# Side-chain replacements in a minibinder against a Hymenobacter outer membrane protein

The target was an outer membrane protein with a beta-barrel domain, from Hymenobacter.

Target sequence: MSQRVPSFYYLLVACCALSSCSVYAPMLPAAPQIRDKGQAEVQATSFLNGRWEAGATYSPLRHVLVRAAGGIKTDSRDTAYFRVHQYEVGLGGYYPLGKHWLVTGLGGYGQARSNRGYYQTFLFGNGYLVDFKANYRRVFGELSTSYYNSWVTLGLAYRLSKVDFTSLTYNGAPLGMSGMLREEAMLFARFGSEEGSLSWLGFQVSLGTTAVPRSRPEDQNTNPYAREYDHLRESRILMGASLIVYPHRLRKSFKPE

Starting binder sequence: LSKKEKILLAMILGFLIAPVYIMYGKKAARKFYRRMKRLLRRIYGGELEEIFEFFDRIFDALD

Predicted structure:
């Protein structure tokens, strides 16, 4: 009965590894840590499944945010792969509350091309290749709140996304699913000192979820693709780490006058 | 450098090493780490030796 550390690692890895058969790849919520005009952040994120994102958020006017981000996963294997190219752009605002709280809101639009394949084995020992291909667009709204001091920021973000499939195929055959609504949440901790020579850098760890609200299994009697629809709507846990650069702080750090 | 800034650099270094290890294996990750160690020693001198000892122990433990 000594299943302490190794069993916990297996459970954590299993949750991440077993969580997805879906062609949908959520982008990480932004939750930008911008508190005044002229501030910016640039973010590079790696997820546990090998997907990458990069994004930038900037305040051109007081209380105004603009954002652009992209995500990619490439995989050259023939029988088990997940390939994604996507982007999003957004517009919104921020409001500092007191000395230690920040609230942000964003709305935006994105597009993605995604392709996911795997080999399915049946009782009879023979299997077949499953191949999902999708092009989809997203319209989203996001709210975030965070508590910060000079070193650590802890925060939550919530994103509601409408996903519309402009094309969606299963082994070459069109699926009839036109879209879905997804709720996406993120809990994060960000580290970085606001003072000193490294004030232009930050590091973030993120734990996120994505789910279809009120999702129910499809009725196999009325939908011959019920299993495939359920895979597209699956809930997932996301884990990622991010490198953050604050360009407005870099200019100050390297401009001796 | 403050202690918090050293911790931040350690986190960032780990973030850079881990993908190399996963994608290209331990030997490549150690080569990358040694190159980064040399660069950081040029910039900060001996201030980061605690961080290097930590990563050295991690690589030794993976043998």

All structures and effects on binding described here were predicted by computer, not measured in a laboratory.

## Round 1

With p.Leu1Ile/p.Ile12Ala, the binder ranked about level with the starting design, which remained the template, the design on which further replacements were made. Either residue at binder position 1 only grazed the target's Ser197 and Leu198. In the binder's first helix, Ile12 had rested against target Leu201 and Leu243, whereas the smaller alanine reached only Leu201. Nearby contacts were both gained and lost, and may have balanced out.

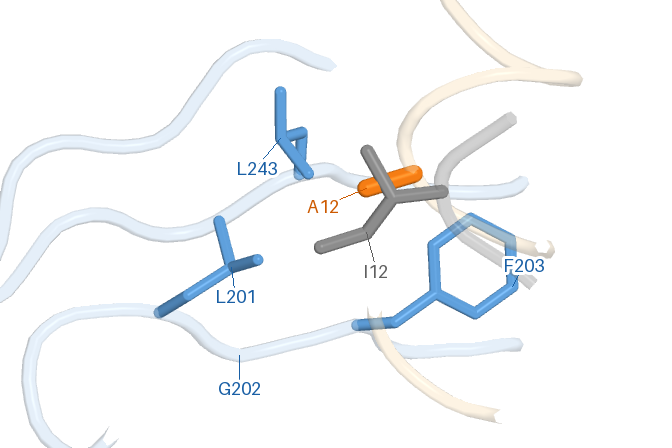
The p.Ile12Ala replacement near target Leu201, Phe203 and Leu243, with the old side chain gray, the new one orange and target residues blue. In every panel, a dashed line is a polar contact in that particular model; the description keeps to bonds found in a majority of the models.

## Round 2

The pair p.Leu1Lys/p.Lys4Ser ranked far lower, and no reliable bound structure was predicted. In the template, binder Lys4 lay against target Trp151. Serine is probably too short to cover an indole ring as the lysine chain can, but the new charge at position 1 may also have mattered.

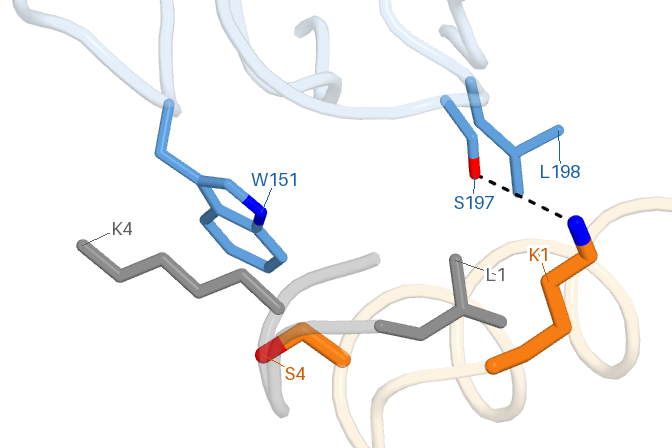
The p.Leu1Lys/p.Lys4Ser replacements with target Trp151, Ser197 and Leu198.

## Round 3

Introducing p.Lys4His/p.Ile22Gln gave a design that ranked higher and became the template. Binder His4 kept the contact with target Trp151, offering a flat ring in place of a flexible, charged chain. Farther along the helix, Ile22 had made no consistent contact, while Gln22 brushed target Leu48. Better pairing with the tryptophan or a polar residue at the interface's edge could each explain the gain.

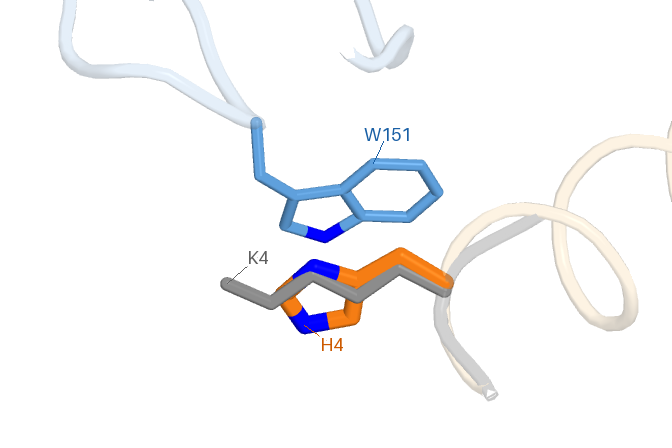
The p.Lys4His replacement beside target Trp151.

## Round 4

The variant p.Glu5Arg/p.Leu8His ranked far worse than the template and could not be placed on the target with confidence. Binder Glu5 had hydrogen-bonded to the backbone of target loop residues Ser197 and Leu198. Binder Leu8 had nestled among target Trp151, Gly192, Leu201, Gly202 and Phe203. Reversing the charge beside the loop and putting a polar ring on a nonpolar patch were both plausible causes.

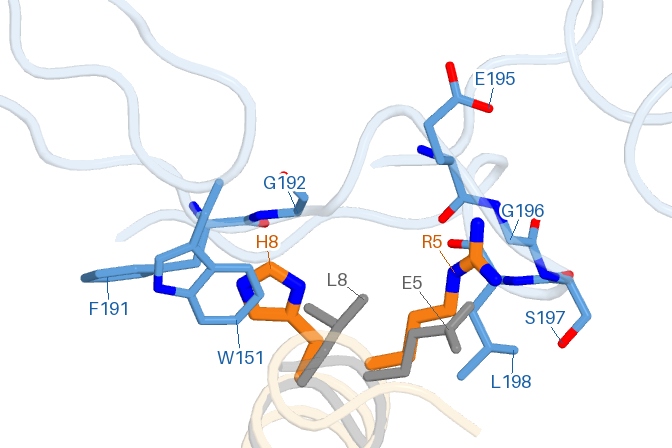
The p.Glu5Arg/p.Leu8His variant laid onto the earlier design's pose, near target Trp151, Phe191, Ser197 and Leu198.

## Round 5

After p.His4Ile/p.Leu8Met, the design ranked far lower, with no dependable binding position. Binder position 4 lost the ring that had met target Trp151, and position 8 traded a branched side chain for a longer, more flexible one. Both new residues were hydrophobic, so nonpolar character alone did not appear sufficient here.

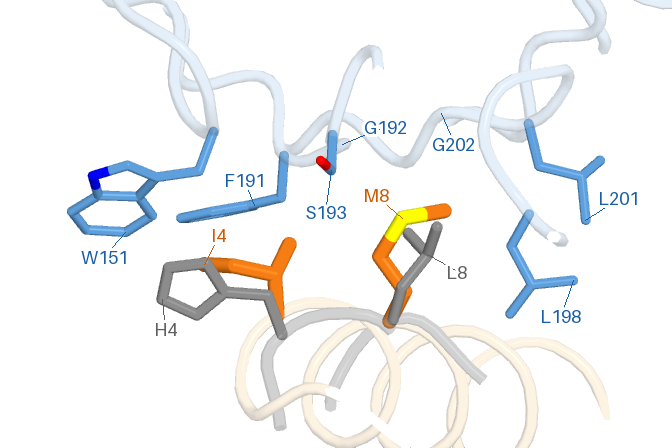
The p.His4Ile/p.Leu8Met replacements near target Trp151, Phe191, Leu201 and Gly202.

## Round 6

Combining p.Glu5Asn/p.Met11His ranked the binder far below the template and left its placement uncertain. Binder Met11 had lain against target Phe191 and Phe203, aromatic strand residues well suited to a pliable, nonpolar partner. Histidine probably matched them less well. Asparagine also removed the negative charge beside target Ser197 and Leu198, and the two effects could not be separated.

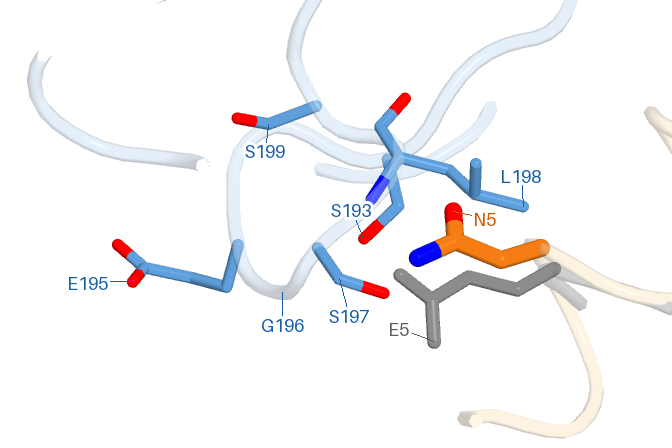
The p.Glu5Asn replacement, with the variant laid onto the earlier design's pose, near target Ser193, Ser197 and Leu198.

## Round 7

The replacement p.Leu8Tyr ranked far worse, yielding no trustworthy model of the complex. Because it came alone, it showed that binder position 8 was itself sensitive. Leucine had fitted over target Gly202, between larger residues such as Trp151 and Phe203. A glycine in a strand can leave a shallow hollow, and tyrosine's rigid, hydroxyl-tipped ring probably did not fit it.

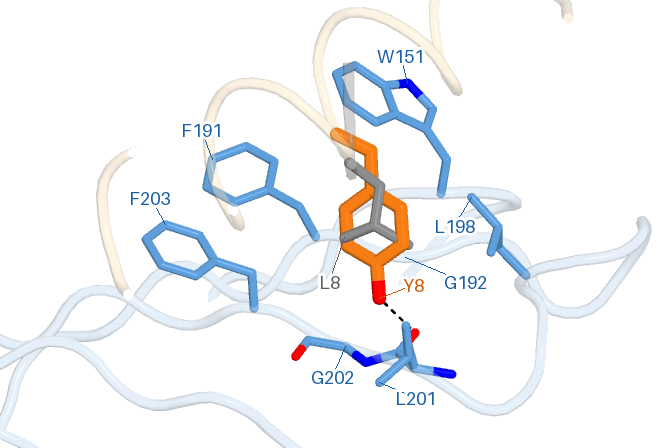
The p.Leu8Tyr replacement among target Trp151, Leu201, Gly202 and Phe203.

## Round 8

A design carrying p.Tyr44Asp ranked lower, so the template was kept. Tyr44, in the binder's second helix, had lightly touched target Leu198, and aspartate made no lasting contact. So faint an interaction hardly explained the decline. The tyrosine may also have supported packing within the binder.

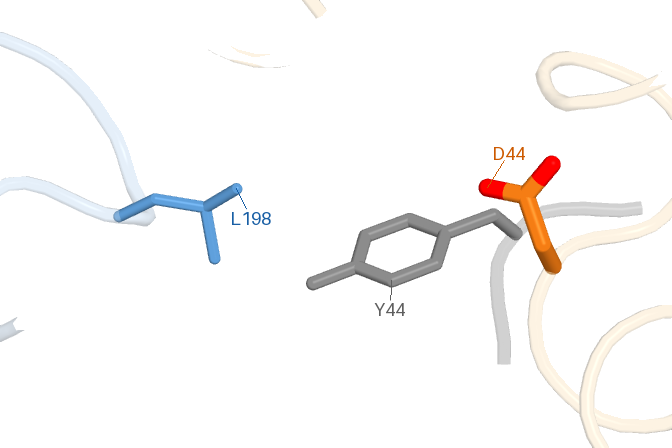
The p.Tyr44Asp replacement near target Leu198.

## Round 9

With p.Ile12Phe/p.Phe15Leu, the binder ranked far lower and had no well-defined place on the target. Binder Phe15 had spread across target Ser46, Phe203, Ala241, Ser242 and Leu243, while Ile12 met Leu201 and Leu243. The exchange moved the aromatic ring one helical turn. Leucine may have underfilled the space over the small target residues, or phenylalanine may have crowded the target leucines.

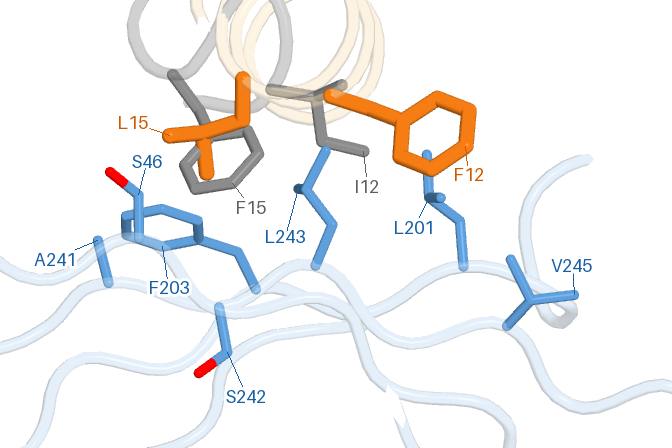
The p.Ile12Phe/p.Phe15Leu replacements near target Ser46, Leu201, Phe203, Ala241 and Leu243.

## Round 10

The combination p.Leu1Val/p.Leu8Tyr ranked far worse than the template, and the predicted arrangement was unreliable. Tyrosine at binder position 8 had done the same alone in round 7, presumably by disturbing the fit around target Gly202. Valine at the loosely engaged binder terminus did not rescue it.

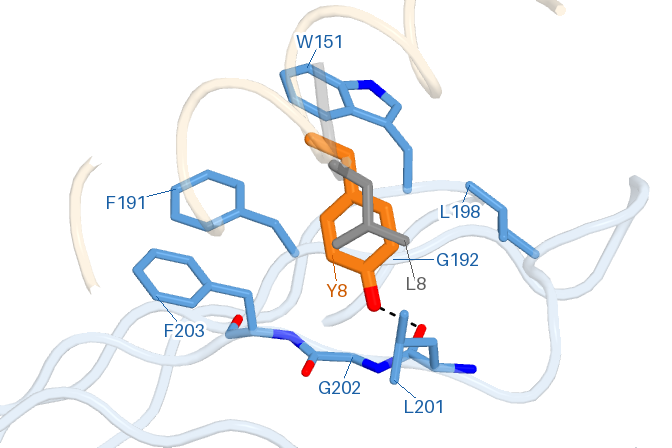
The p.Leu8Tyr replacement with target Trp151, Phe191, Gly202 and Phe203.

## Round 11

On its own, p.Leu9Asn ranked far lower and gave no credible bound structure. Binder Leu9 had rested against Leu198 in a target loop. Asparagine is polar and less favorable in a helix, so it may have spoiled both this pairing and the binder's local structure. The modest contact did not fully explain the effect, particularly as it had disappeared without an overall penalty in round 1.

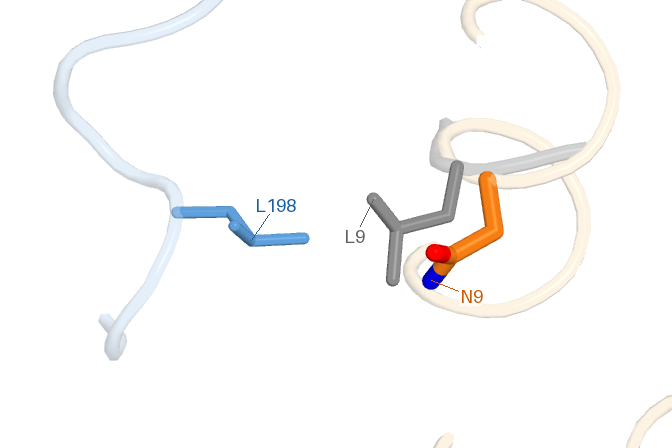
The p.Leu9Asn replacement beside target Leu198.

## Round 12

The binder with p.Glu5Asp/p.Leu9Phe ranked far below the template, and its position on the target was unresolved. Both original residues had contacted target Leu198. Aspartate kept the charge but shortened the reach toward the loop backbone, while phenylalanine stayed nonpolar but added bulk. This round alone could not show which mattered.

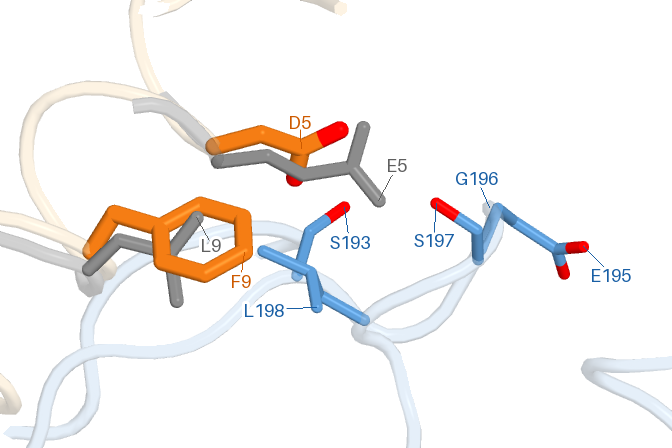
The p.Glu5Asp/p.Leu9Phe replacements near target Ser193, Ser197 and Leu198.

## Round 13

With p.Glu5Asp/p.Pro19Lys, the design ranked better, and both replacements entered the template. Binder Asp5 still touched target Leu198 but lacked the backbone hydrogen bonds. Binder Pro19 had contacted only target Trp52; Lys19 kept that contact and also lay against target Ser46, forming a hydrogen bond to it. Elsewhere, binder Ile12 reached target Phe203, and binder Phe15 lost touch with target Ser242.

The new bond and the removal of a proline from the helix were plausible benefits, although neither replacement was tested alone. The tolerance of Asp5 here pointed to Phe9 as the likelier problem in round 12.

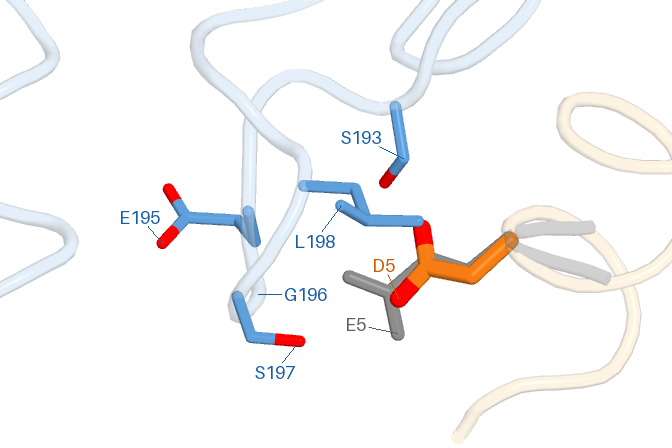
The p.Glu5Asp replacement beside target Ser193, Ser197 and Leu198.

## Round 14

The single replacement p.Lys19Asn ranked higher than the template and was carried forward. Binder Asn19 retained the hydrogen bond to target Ser46 and the contact with Trp52, and it now lay against Leu48 instead of Ser46. Binder Gln22 also settled against target Leu48 and Asn49. The compact, neutral amide seemed to satisfy the serine while letting this end of the helix fit the target loop more closely.

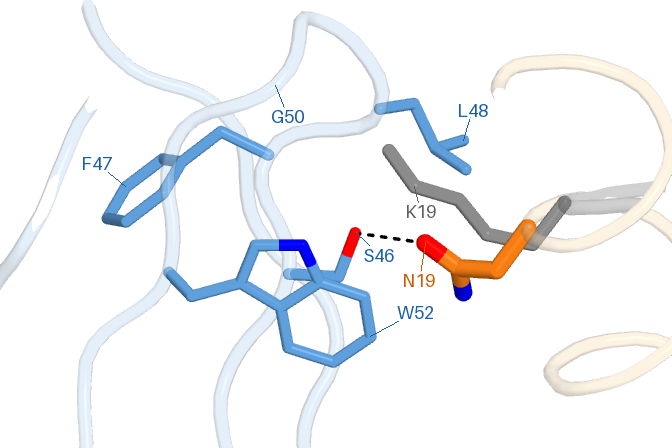
The p.Lys19Asn replacement near target Ser46, Leu48 and Trp52.

## Round 15

The pair p.His4Tyr/p.Asp5Val ranked far worse, with no convincing predicted complex. Binder His4 had met target Trp151, and binder Asp5 had met target Leu198. Tyrosine may have been too large beside the tryptophan. Alternatively, valine removed an acidic group from near the start of the helix, where negative charge is generally stabilizing.

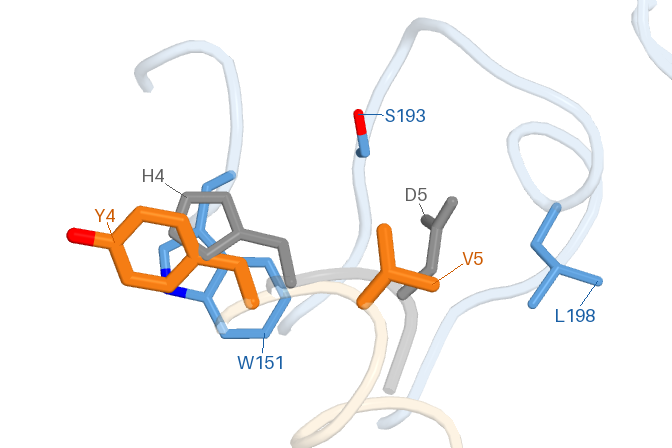
The p.His4Tyr/p.Asp5Val replacements with target Trp151, Ser193 and Leu198.

## Round 16

Following p.Leu1Glu/p.Asn19Gln, the design ranked lower, and the template stood. Binder Glu1 lost the faint contact that leucine had made with target Ser197 and Leu198. Binder Gln19 kept the hydrogen bond to target Ser46 and the contact with Trp52 but no longer met Leu48, and binder Gln22 lost its hold on target Leu48 and Asn49. The extra methylene may have undone the close fit of round 14, though Glu1 could have contributed.

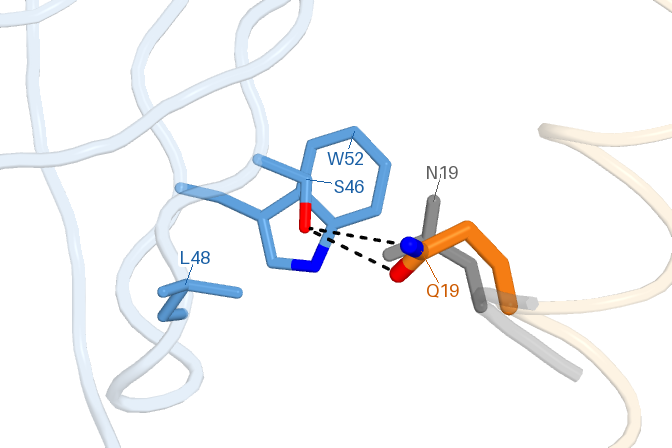
The p.Asn19Gln replacement near target Ser46, Leu48 and Trp52.

## The resulting design and the target's preferences

The best design came from round 14 and differed from the start by p.Lys4His/p.Glu5Asp/p.Pro19Asn/p.Ile22Gln. It ranked far higher than the starting binder, and its interface was predicted with confidence.

Final binder sequence: LSKHDKILLAMILGFLIANVYQMYGKKAARKFYRRMKRLLRRIYGGELEEIFEFFDRIFDALD

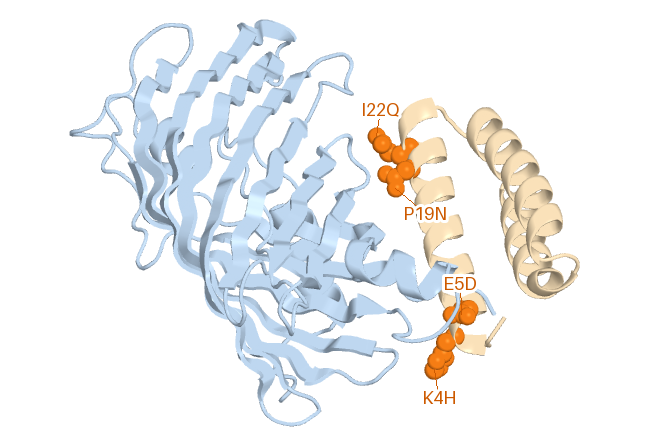
The whole final complex, with the target pale blue, the binder pale orange and side chains that differ from the start shown as orange spheres.

The predictions favored a helix presenting a closely fitted nonpolar face to the target's strands. Binder Leu8 covered target Trp151, Leu201, Gly202 and Phe203, with binder Ile7 also meeting Trp151. Binder Met11 lay against target Phe191 and Phe203, and binder Phe15 against target Ser46, Phe203 and Ala241. Binder Leu9 paired with target Leu198. Binder position 12, beside target Leu201, accepted isoleucine or, in one paired variant, alanine.

At the ends of this face, the predictions favored compact polar residues. The best design placed His4 against target Trp151, acidic Asp5 beside target Leu198, and Gln22 against target Leu48 and Asn49. The clearest gain was binder Asn19, which hydrogen-bonded to target Ser46 while fitting against Leu48 and Trp52.

The replacements most clearly disfavored, each tested alone, were tyrosine at binder position 8, asparagine at 9 and aspartate at 44. Paired replacements also cautioned against histidine at 8 or 11, added bulk at 9 or 12, loss of the ring at 15 and loss of the acid at 5. Overall, the predictions favored preserving the shape of the nonpolar face and refining the polar residues at its edges.